Mutations in a minibinder against a bacterial Fido domain-containing protein

Target sequence: MINRKEEQNFDKLSEVINEYNRLHIAQQLDYDKFYLYSIITHSTAIEGSTVTEIENQLLFDEGISANKPIHEQLMNLDLKASYERSFEFAKQHTQMTPEILCELSSLVMKNTGTVYNTIGGTFSSAKGELRLLNVSAGRGGKSYMAWQKLPQKLEEFCAWLNAERKSIAEKDIEAQYVFSFLTHYKLVHIHPWADGNGRMSRLLMNFIQYEAGIVPAIIKKENRAEYIQSLASSQEKDDAADFLQFMFSHHIRNLSERIEEYKTSLEMSGS

Starting binder sequence: GIFNVPVELTEDEPATFRVEKIDDEVTVRPVDESDYDKVQIEITKIMTGWFRVVIRNIEGKPLHIIWVY

A model of the two together, with the target as the first chain:
Amino acid sequence: MINRKEEQNFDKLSEVINEYNRLHIAQQLDYDKFYLYSIITHSTAIEGSTVTEIENQLLFDEGISANKPIHEQLMNLDLKASYERSFEFAKQHTQMTPEILCELSSLVMKNTGTVYNTIGGTFSSAKGELRLLNVSAGRGGKSYMAWQKLPQKLEEFCAWLNAERKSIAEKDIEAQYVFSFLTHYKLVHIHPWADGNGRMSRLLMNFIQYEAGIVPAIIKKENRAEYIQSLASSQEKDDAADFLQFMFSHHIRNLSERIEEYKTSLEMSGS
Amino acid sequence: GIFNVPVELTEDEPATFRVEKIDDEVTVRPVDESDYDKVQIEITKIMTGWFRVVIRNIEGKPLHIIWVY
Repeated sequence: MINRKEEQNFDKLSEVINEYNRLHIAQQLDYDKFYLYSIITHSTAIEGSTVTEIENQLLFDEGISANKPIHEQLMNLDLKASYERSFEFAKQHTQMTPEILCELSSLVMKNTGTVYNTIGGTFSSAKGELRLLNVSAGRGGKSYMAWQKLPQKLEEFCAWLNAERKSIAEKDIEAQYVFSFLTHYKLVHIHPWADGNGRMSRLLMNFIQYEAGIVPAIIKKENRAEYIQSLASSQEKDDAADFLQFMFSHHIRNLSERIEEYKTSLEMSGS
Repeated sequence: GIFNVPVELTEDEPATFRVEKIDDEVTVRPVDESDYDKVQIEITKIMTGWFRVVIRNIEGKPLHIIWVY
């Protein structure tokens, strides 16, 4: 249910997006490429990577390694490959399935995943296989659903996702963002894998945004604490509202900052 | 903070583990002290304020992962 603060965010979001589009900010040289690099850098930084945007640009464009741990650099290369694969699915409007989600997870975890030999069986996070052990997280030790439920719950999630995607063009922009943020919320709550769930949830959110033709939301590493707290608060209340409020506020602020930076750059270049 | 996590040691053998995070350090112990001999507990610091805990049986097989932040 939409409350008064969410309605105010919706109005402000429309204003900011209209200004962003009016200024043609996305038409700058290589803008989409560097935007993706920013998404990747922040997403891996939330998970502990210390590789900077500049270092990732050199790594991705030139193959030049940074003086940083190899597994962090591989984490960034792996996430880029998974994003590019997901955009292929978006262009084709491919029906999402548990098998495709596991394929994308295998790309995310390709060089940083491992084999688990559990009492429930053997599985590889590097191959994107669903976890065969239970996982808990957070300040209250919230246990995610039992691993035995994952195949059915992931099928239900994909069915919901594909049903909502059929009407995505009929949604207004605020509903498109709500759908993308709920996609993140639902997937991270299911927690299908032993590792990589945060990156996968952000990736799938961005996949919906890309398919809808809306500006992808970036969760900046500097706001990791607020991001995690908003998820925890929503999970405690069994209500996505706190997470949605954070995501809208964060996206509006980030877009506003990009608009201001662009206007400042025009003033300096026009002097 | 302090919280408890239920863990299934084997089919139908529940245990509870107490997790305590203080000053960027994490400790984990079973609530029932007799469960100490049934597990190996691995704690890895991912970054400041963020830890992964793997609870393993005595053979080294992982039973449960706890993310602490």

Every structure and effect described here is a computed prediction, and none comes from a binding measurement.

The first candidate, I66N, is predicted to engage the target less strongly than the starting design does. Ile66, in the binder's sixth strand, only grazes the target's Ser136. With asparagine there, the binder takes a different pose, in which residue 66 brushes the target's Asn3 and Arg4. Isoleucine favors strand structure more than asparagine does, so it may help hold this segment in shape.

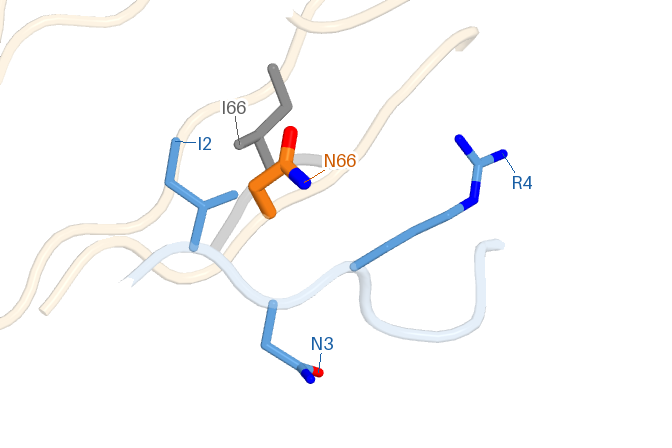
I66N near target Ile2, Asn3 and Arg4, with the old binder laid onto the new pose, the old side chain gray, the new one orange and target residues blue. In every panel, a dashed line is a polar contact in that particular model; only those that persist from model to model count as bonds in the text.

The bottom line on Y69L is poorer predicted binding. Tyr69, at the binder's C-terminus, rests against the target's Ala137, Gly138 and Ile228. Leucine keeps the latter two contacts but loses Ala137, which suggests that the larger ring spans this patch better.

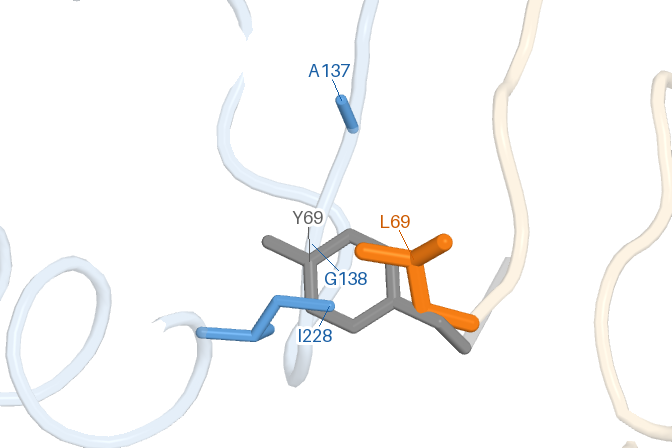
Y69L with target Ala137, Gly138 and Ile228.

Introduced into the binder's first strand, F3Y is a predicted setback for binding. Phe3 lies along the target loop formed by Arg139, Gly140 and Gly141, where the glycines leave backbone exposed for a flat ring to cover. Tyrosine keeps the glycines but loses Arg139, and the binder's Val5 comes away from target Ser136. The added hydroxyl may shift how the strand sits.

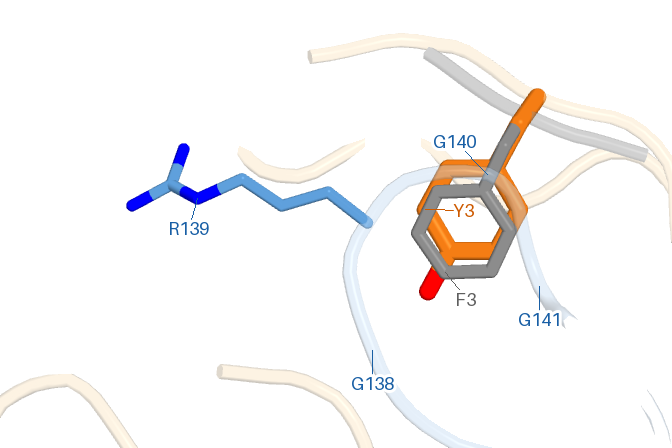
F3Y with the target loop from Gly138 to Gly141.

Modelled binding by the K61D variant falls far behind that of the best design so far, still the starting sequence. Lys61, in the sixth strand, lies against the target's Asn117, Thr118 and Ile119. Aspartate shortens the side chain and reverses its charge, and no reliable pose emerges. Either change could be responsible.

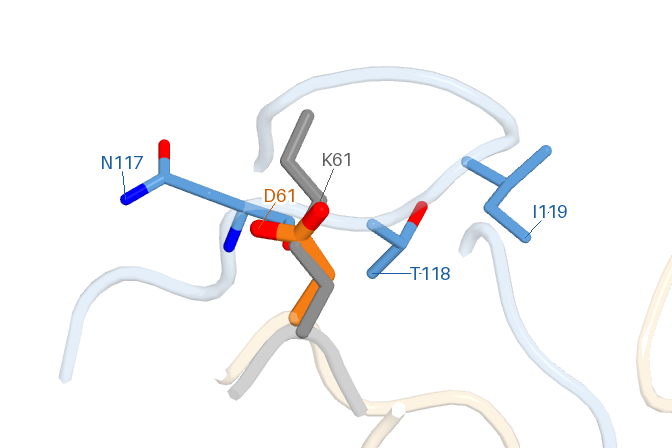
K61D with target Asn117, Thr118 and Ile119.

What K61N does to predicted binding is weaken it. Of the lysine's three target partners, asparagine keeps only Asn117, and the binder's neighboring Pro62 loses contact with target Thr118. A short, neutral side chain seems better tolerated than an acidic one, but it lacks the reach of lysine.

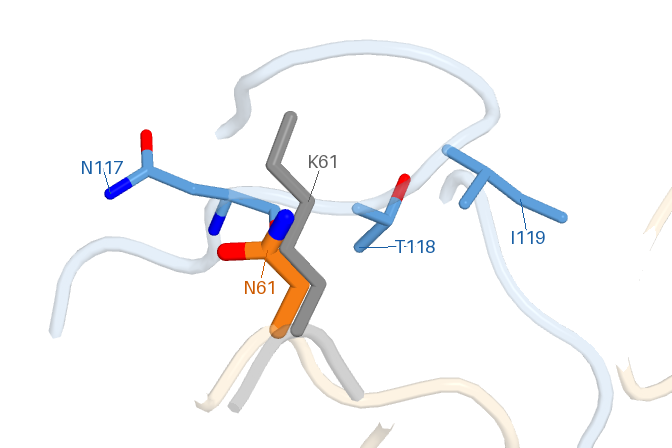
K61N with target Asn117, Thr118 and Ile119.

The P6Y candidate is expected to engage the target less strongly than the best design so far. Pro6, in the first strand, makes only glancing contact with target Ser143, and tyrosine finds no consistent partner. So small a change in contacts explains little, though proline's rigidity may help shape the binder here.

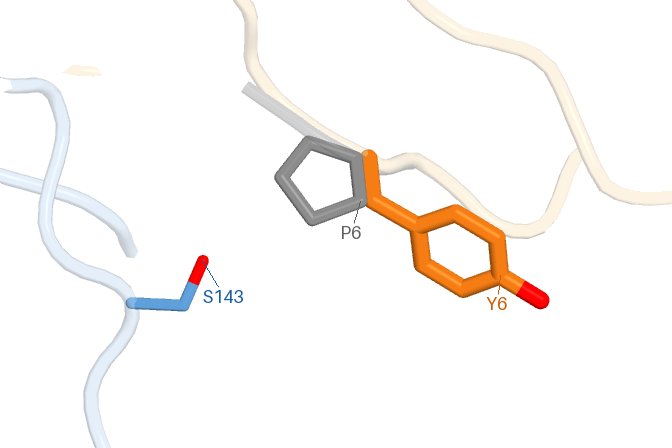
P6Y with target Ser143.

For K61L, the bottom line is much poorer predicted binding. The lysine's contacts with target Asn117, Thr118 and Ile119 give way to a complex that cannot be placed with confidence. Leucine does worse than asparagine, so hydrophobic bulk alone appears to be no substitute for a long, flexible chain with a charged tip.

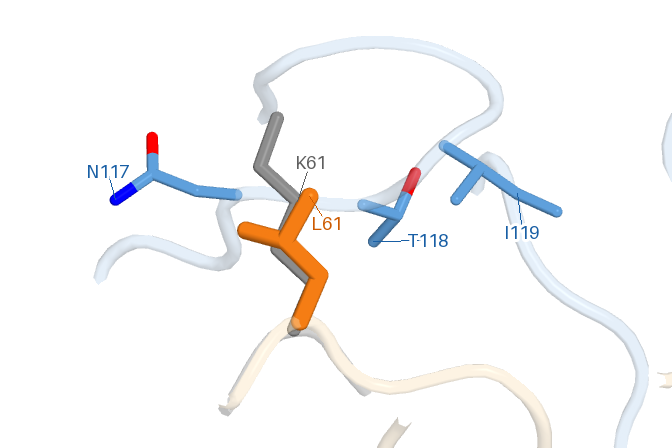
K61L with target Asn117, Thr118 and Ile119.

In the binder's fifth strand, N57D is a computed setback for binding. Asparagine and aspartate both just brush target Ile119, so the contacts do not account for the loss. One possibility is that a negative charge is unwelcome beside this nonpolar side chain.

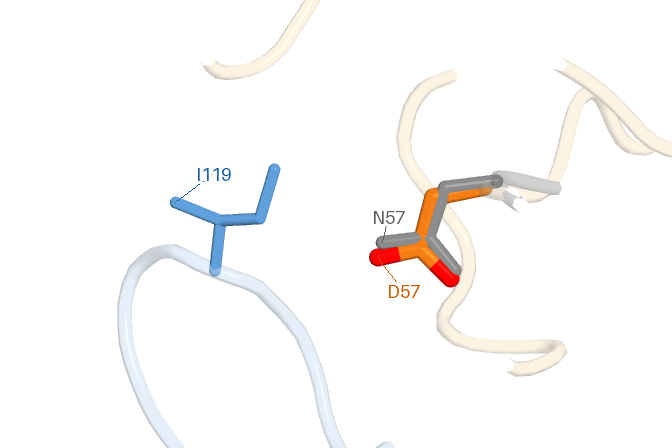
N57D with target Ile119.

Predicted binding by the V5D candidate trails that of the best design so far by a wide margin. Val5, in the first strand, sits against target Ser136, whereas the aspartate variant has no dependable pose. Aspartate is costly to shield from water and is a poor strand former, so it could disturb both the contact and the binder's own sheet.

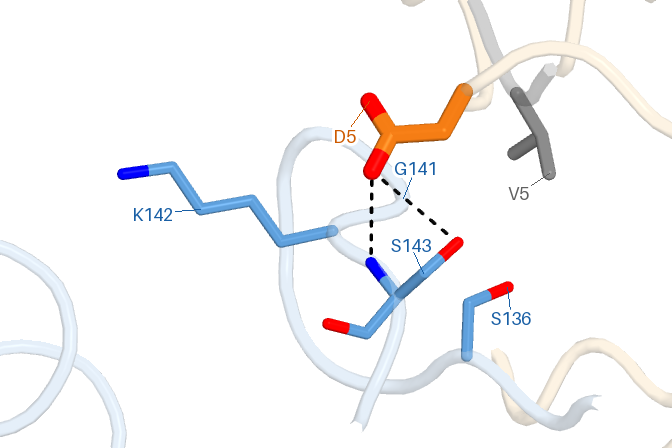
V5D with target Ser136, Gly141, Lys142 and Ser143.

The modelled effect of F3I is to weaken binding greatly. Like tyrosine, isoleucine keeps target Gly140 and Gly141 but loses Arg139, and the binder's Val5 again leaves target Ser136. The matching contacts do not explain the larger penalty, but a branched side chain probably covers the flat loop less well than either ring.

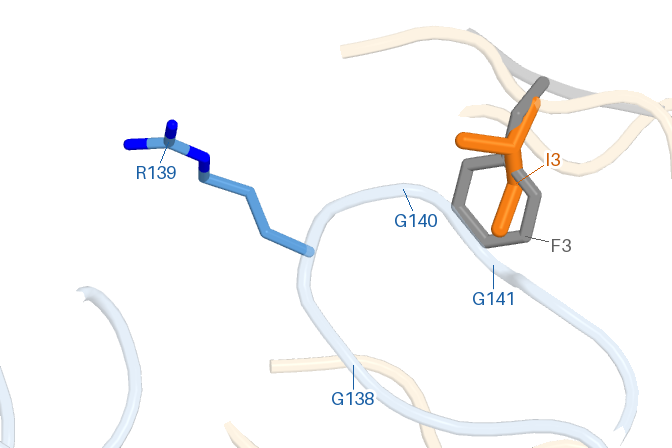
F3I with the target loop from Gly138 to Gly141.

The I65A candidate is predicted to engage the target far less strongly than the best design so far. The binder's Ile65 nestles against target Leu133 and Val135, while its backbone hydrogen-bonds to that of Asn134 and Ser136, pairing the sixth strand with a target strand. With alanine, the pose becomes uncertain. Alanine has the same backbone groups, so the pairing likely depends on support from a larger, strand-favoring hydrophobic side chain.

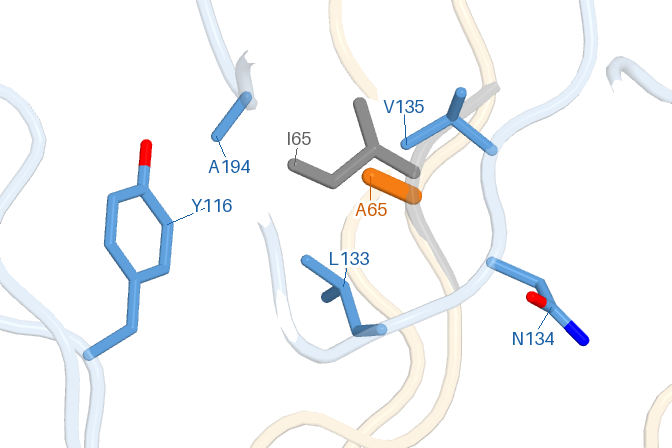
I65A with target Tyr116, Leu133, Asn134, Val135 and Ala194.

The bottom line on P62Y is improved predicted binding. Pro62, in the sixth strand, touches target Asn117, Thr118 and Leu133. Tyrosine keeps all three, reaches Tyr116, and adds backbone hydrogen bonds with Asn117 and Ile119. Proline has no amide hydrogen to donate, so replacing it plausibly frees the backbone to pair with this second target strand while the ring extends the packing. P62Y is carried forward as the best design so far.

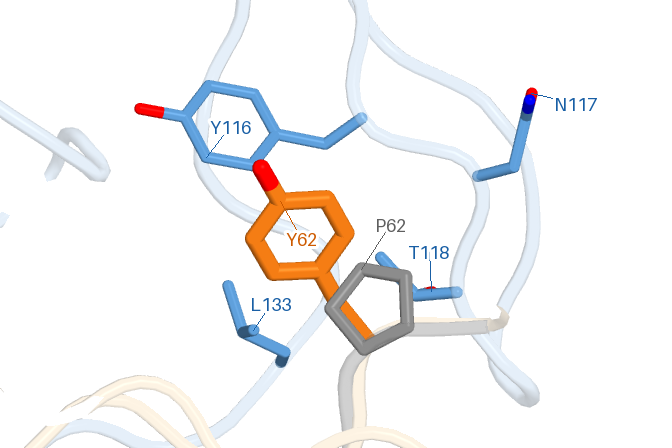
P62Y with target Tyr116, Asn117, Thr118 and Leu133.

Introduced into this Tyr62 binder, K61A is a major predicted setback. Lys61 here contacts only target Thr118, yet trimming it to alanine leaves no trustworthy pose. The lysine seems to matter more than that contact implies, perhaps through its charge or its effect on the binder's local shape.

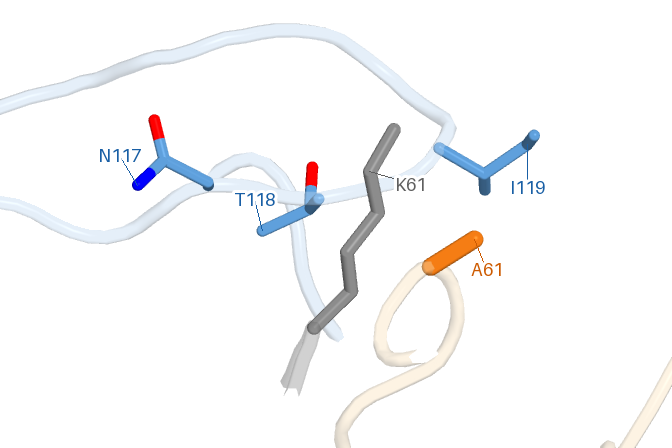
K61A with target Asn117, Thr118 and Ile119.

Computed binding by the H64M candidate trails that of the best design so far. His64, in the sixth strand, lies against target Asn134 and Val135 and hydrogen-bonds to Ser136. Methionine touches all three but makes no such bond, suggesting that this partly polar surface rewards a hydrogen-bonding partner over packing alone.

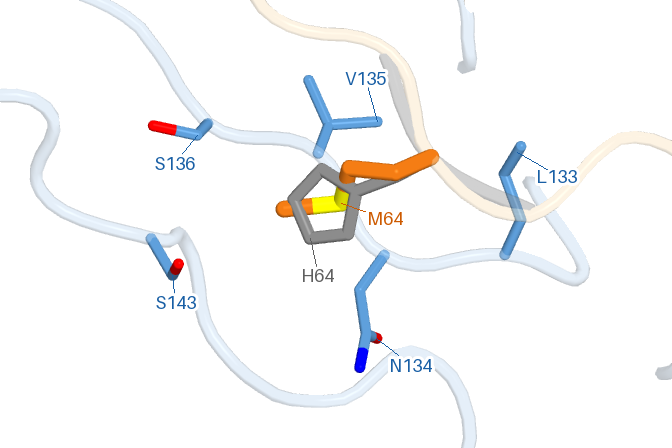
H64M with target Leu133 through Ser136 and Ser143.

What I65V is expected to do to binding is weaken it. Valine preserves the backbone hydrogen bonds with target Asn134 and Ser136 but no longer packs against Leu133 and Val135. Together with the larger loss for alanine, this suggests that a branched side chain sustains the strand pairing, while isoleucine's extra carbon reaches the hydrophobic patch.

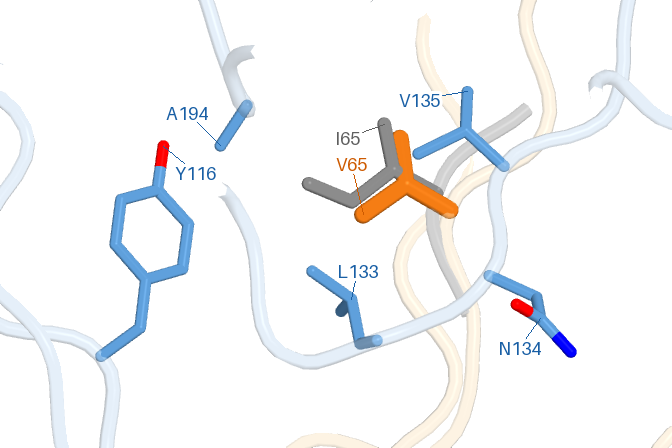
I65V with target Tyr116, Leu133, Asn134, Val135 and Ala194.

The Y62V candidate is modelled to engage the target much less strongly than the best design so far. Valine keeps the backbone bond to target Asn117 and the contacts with Thr118 and Leu133. It loses the packing against Tyr116 and Asn117, as well as the backbone bond to Ile119. The benefit of tyrosine therefore seems to involve its large ring, beyond simply removing proline.

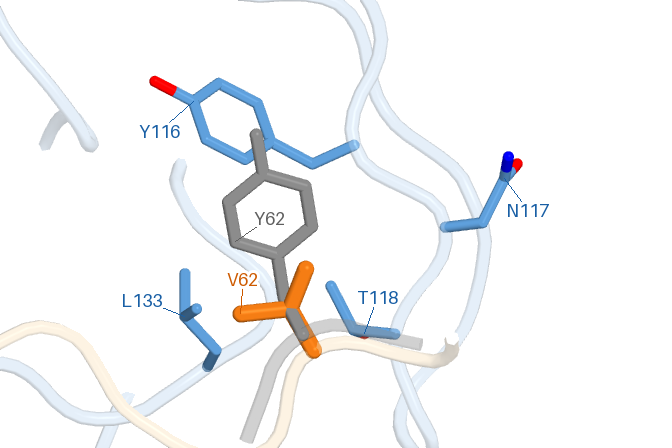
Y62V with target Tyr116, Asn117, Thr118 and Leu133.

For W67E, the bottom line is better predicted binding. At this position in the sixth strand, tryptophan and glutamate both form backbone hydrogen bonds with target Ser136 and Gly138, and both touch Ala137. The unchanged contacts leave the gain unexplained, though a smaller polar side chain may be easier to accommodate than the bulky indole. W67E joins P62Y in the best design so far.

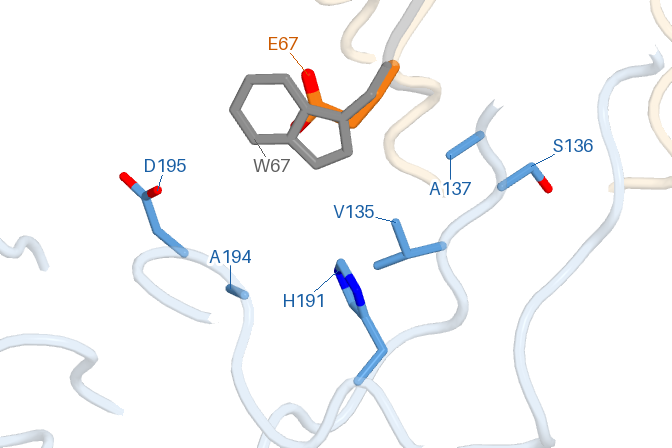
W67E with target Val135, Ser136, Ala137, His191, Ala194 and Asp195.

Introduced into that double mutant, L63I is about neutral for predicted binding. Leucine and isoleucine both rest on target Ile119 from the sixth strand, and this hydrophobic contact appears to accept either shape. Leu63 is retained.

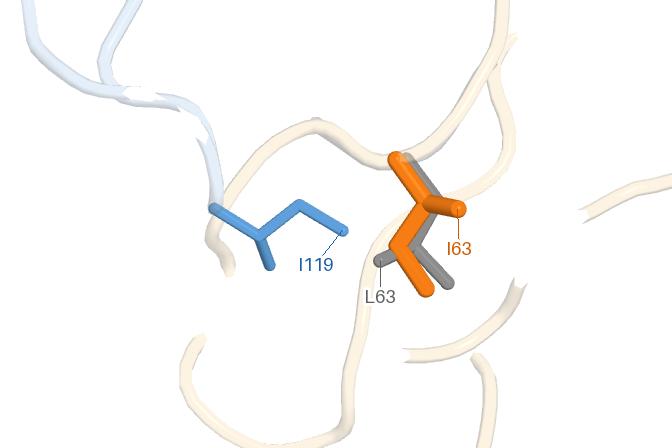
L63I with target Ile119.

The best design overall carries P62Y and W67E. It is predicted to bind far better than the starting design, with a confidently modelled interface.

Final binder sequence: GIFNVPVELTEDEPATFRVEKIDDEVTVRPVDESDYDKVQIEITKIMTGWFRVVIRNIEGKYLHIIEVY

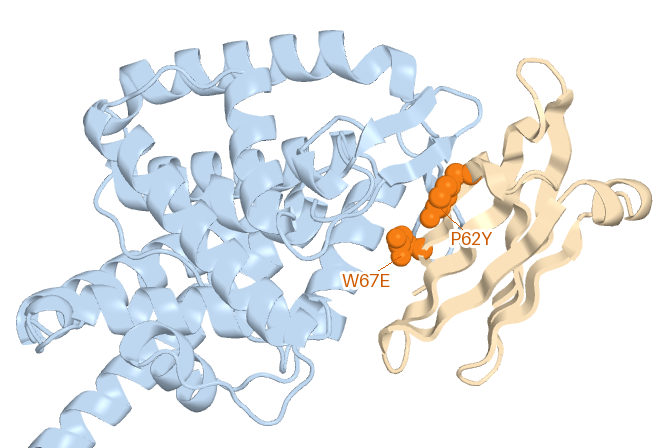
The whole final complex, with the target pale blue, the binder pale orange and the side chains changed by P62Y and W67E as orange spheres.

The predictions favor a binder whose sixth strand pairs with the target's backbone in two places: at Asn117 and Ile119 through binder position 62, and at Asn134, Ser136 and Gly138 through positions 65 and 67. Along that strand they favor lysine at 61, a large aromatic such as tyrosine at 62, leucine or isoleucine at 63, and a hydrogen-bonding histidine at 64. Isoleucine is preferred at 65, where it reaches target Leu133 and Val135, and also at 66, while glutamate is preferred to tryptophan at 67.

Around that strand, the models favor the binder's Phe3 and Val5 against the glycine-rich target loop and Tyr69 against target Ile228. The binder's Met47 and Trp50 both contact target Arg224, and Trp50 also meets Glu47, but neither position is tested by mutation. The predictions argue against aspartate at binder positions 5, 57 and 61, against smaller side chains at 61, 62, 65 and 69, and against tyrosine or isoleucine in place of Phe3. They also caution against treating lightly contacting residues as free to change, since the mutations at Pro6, Asn57 and Ile66 all lower predicted binding.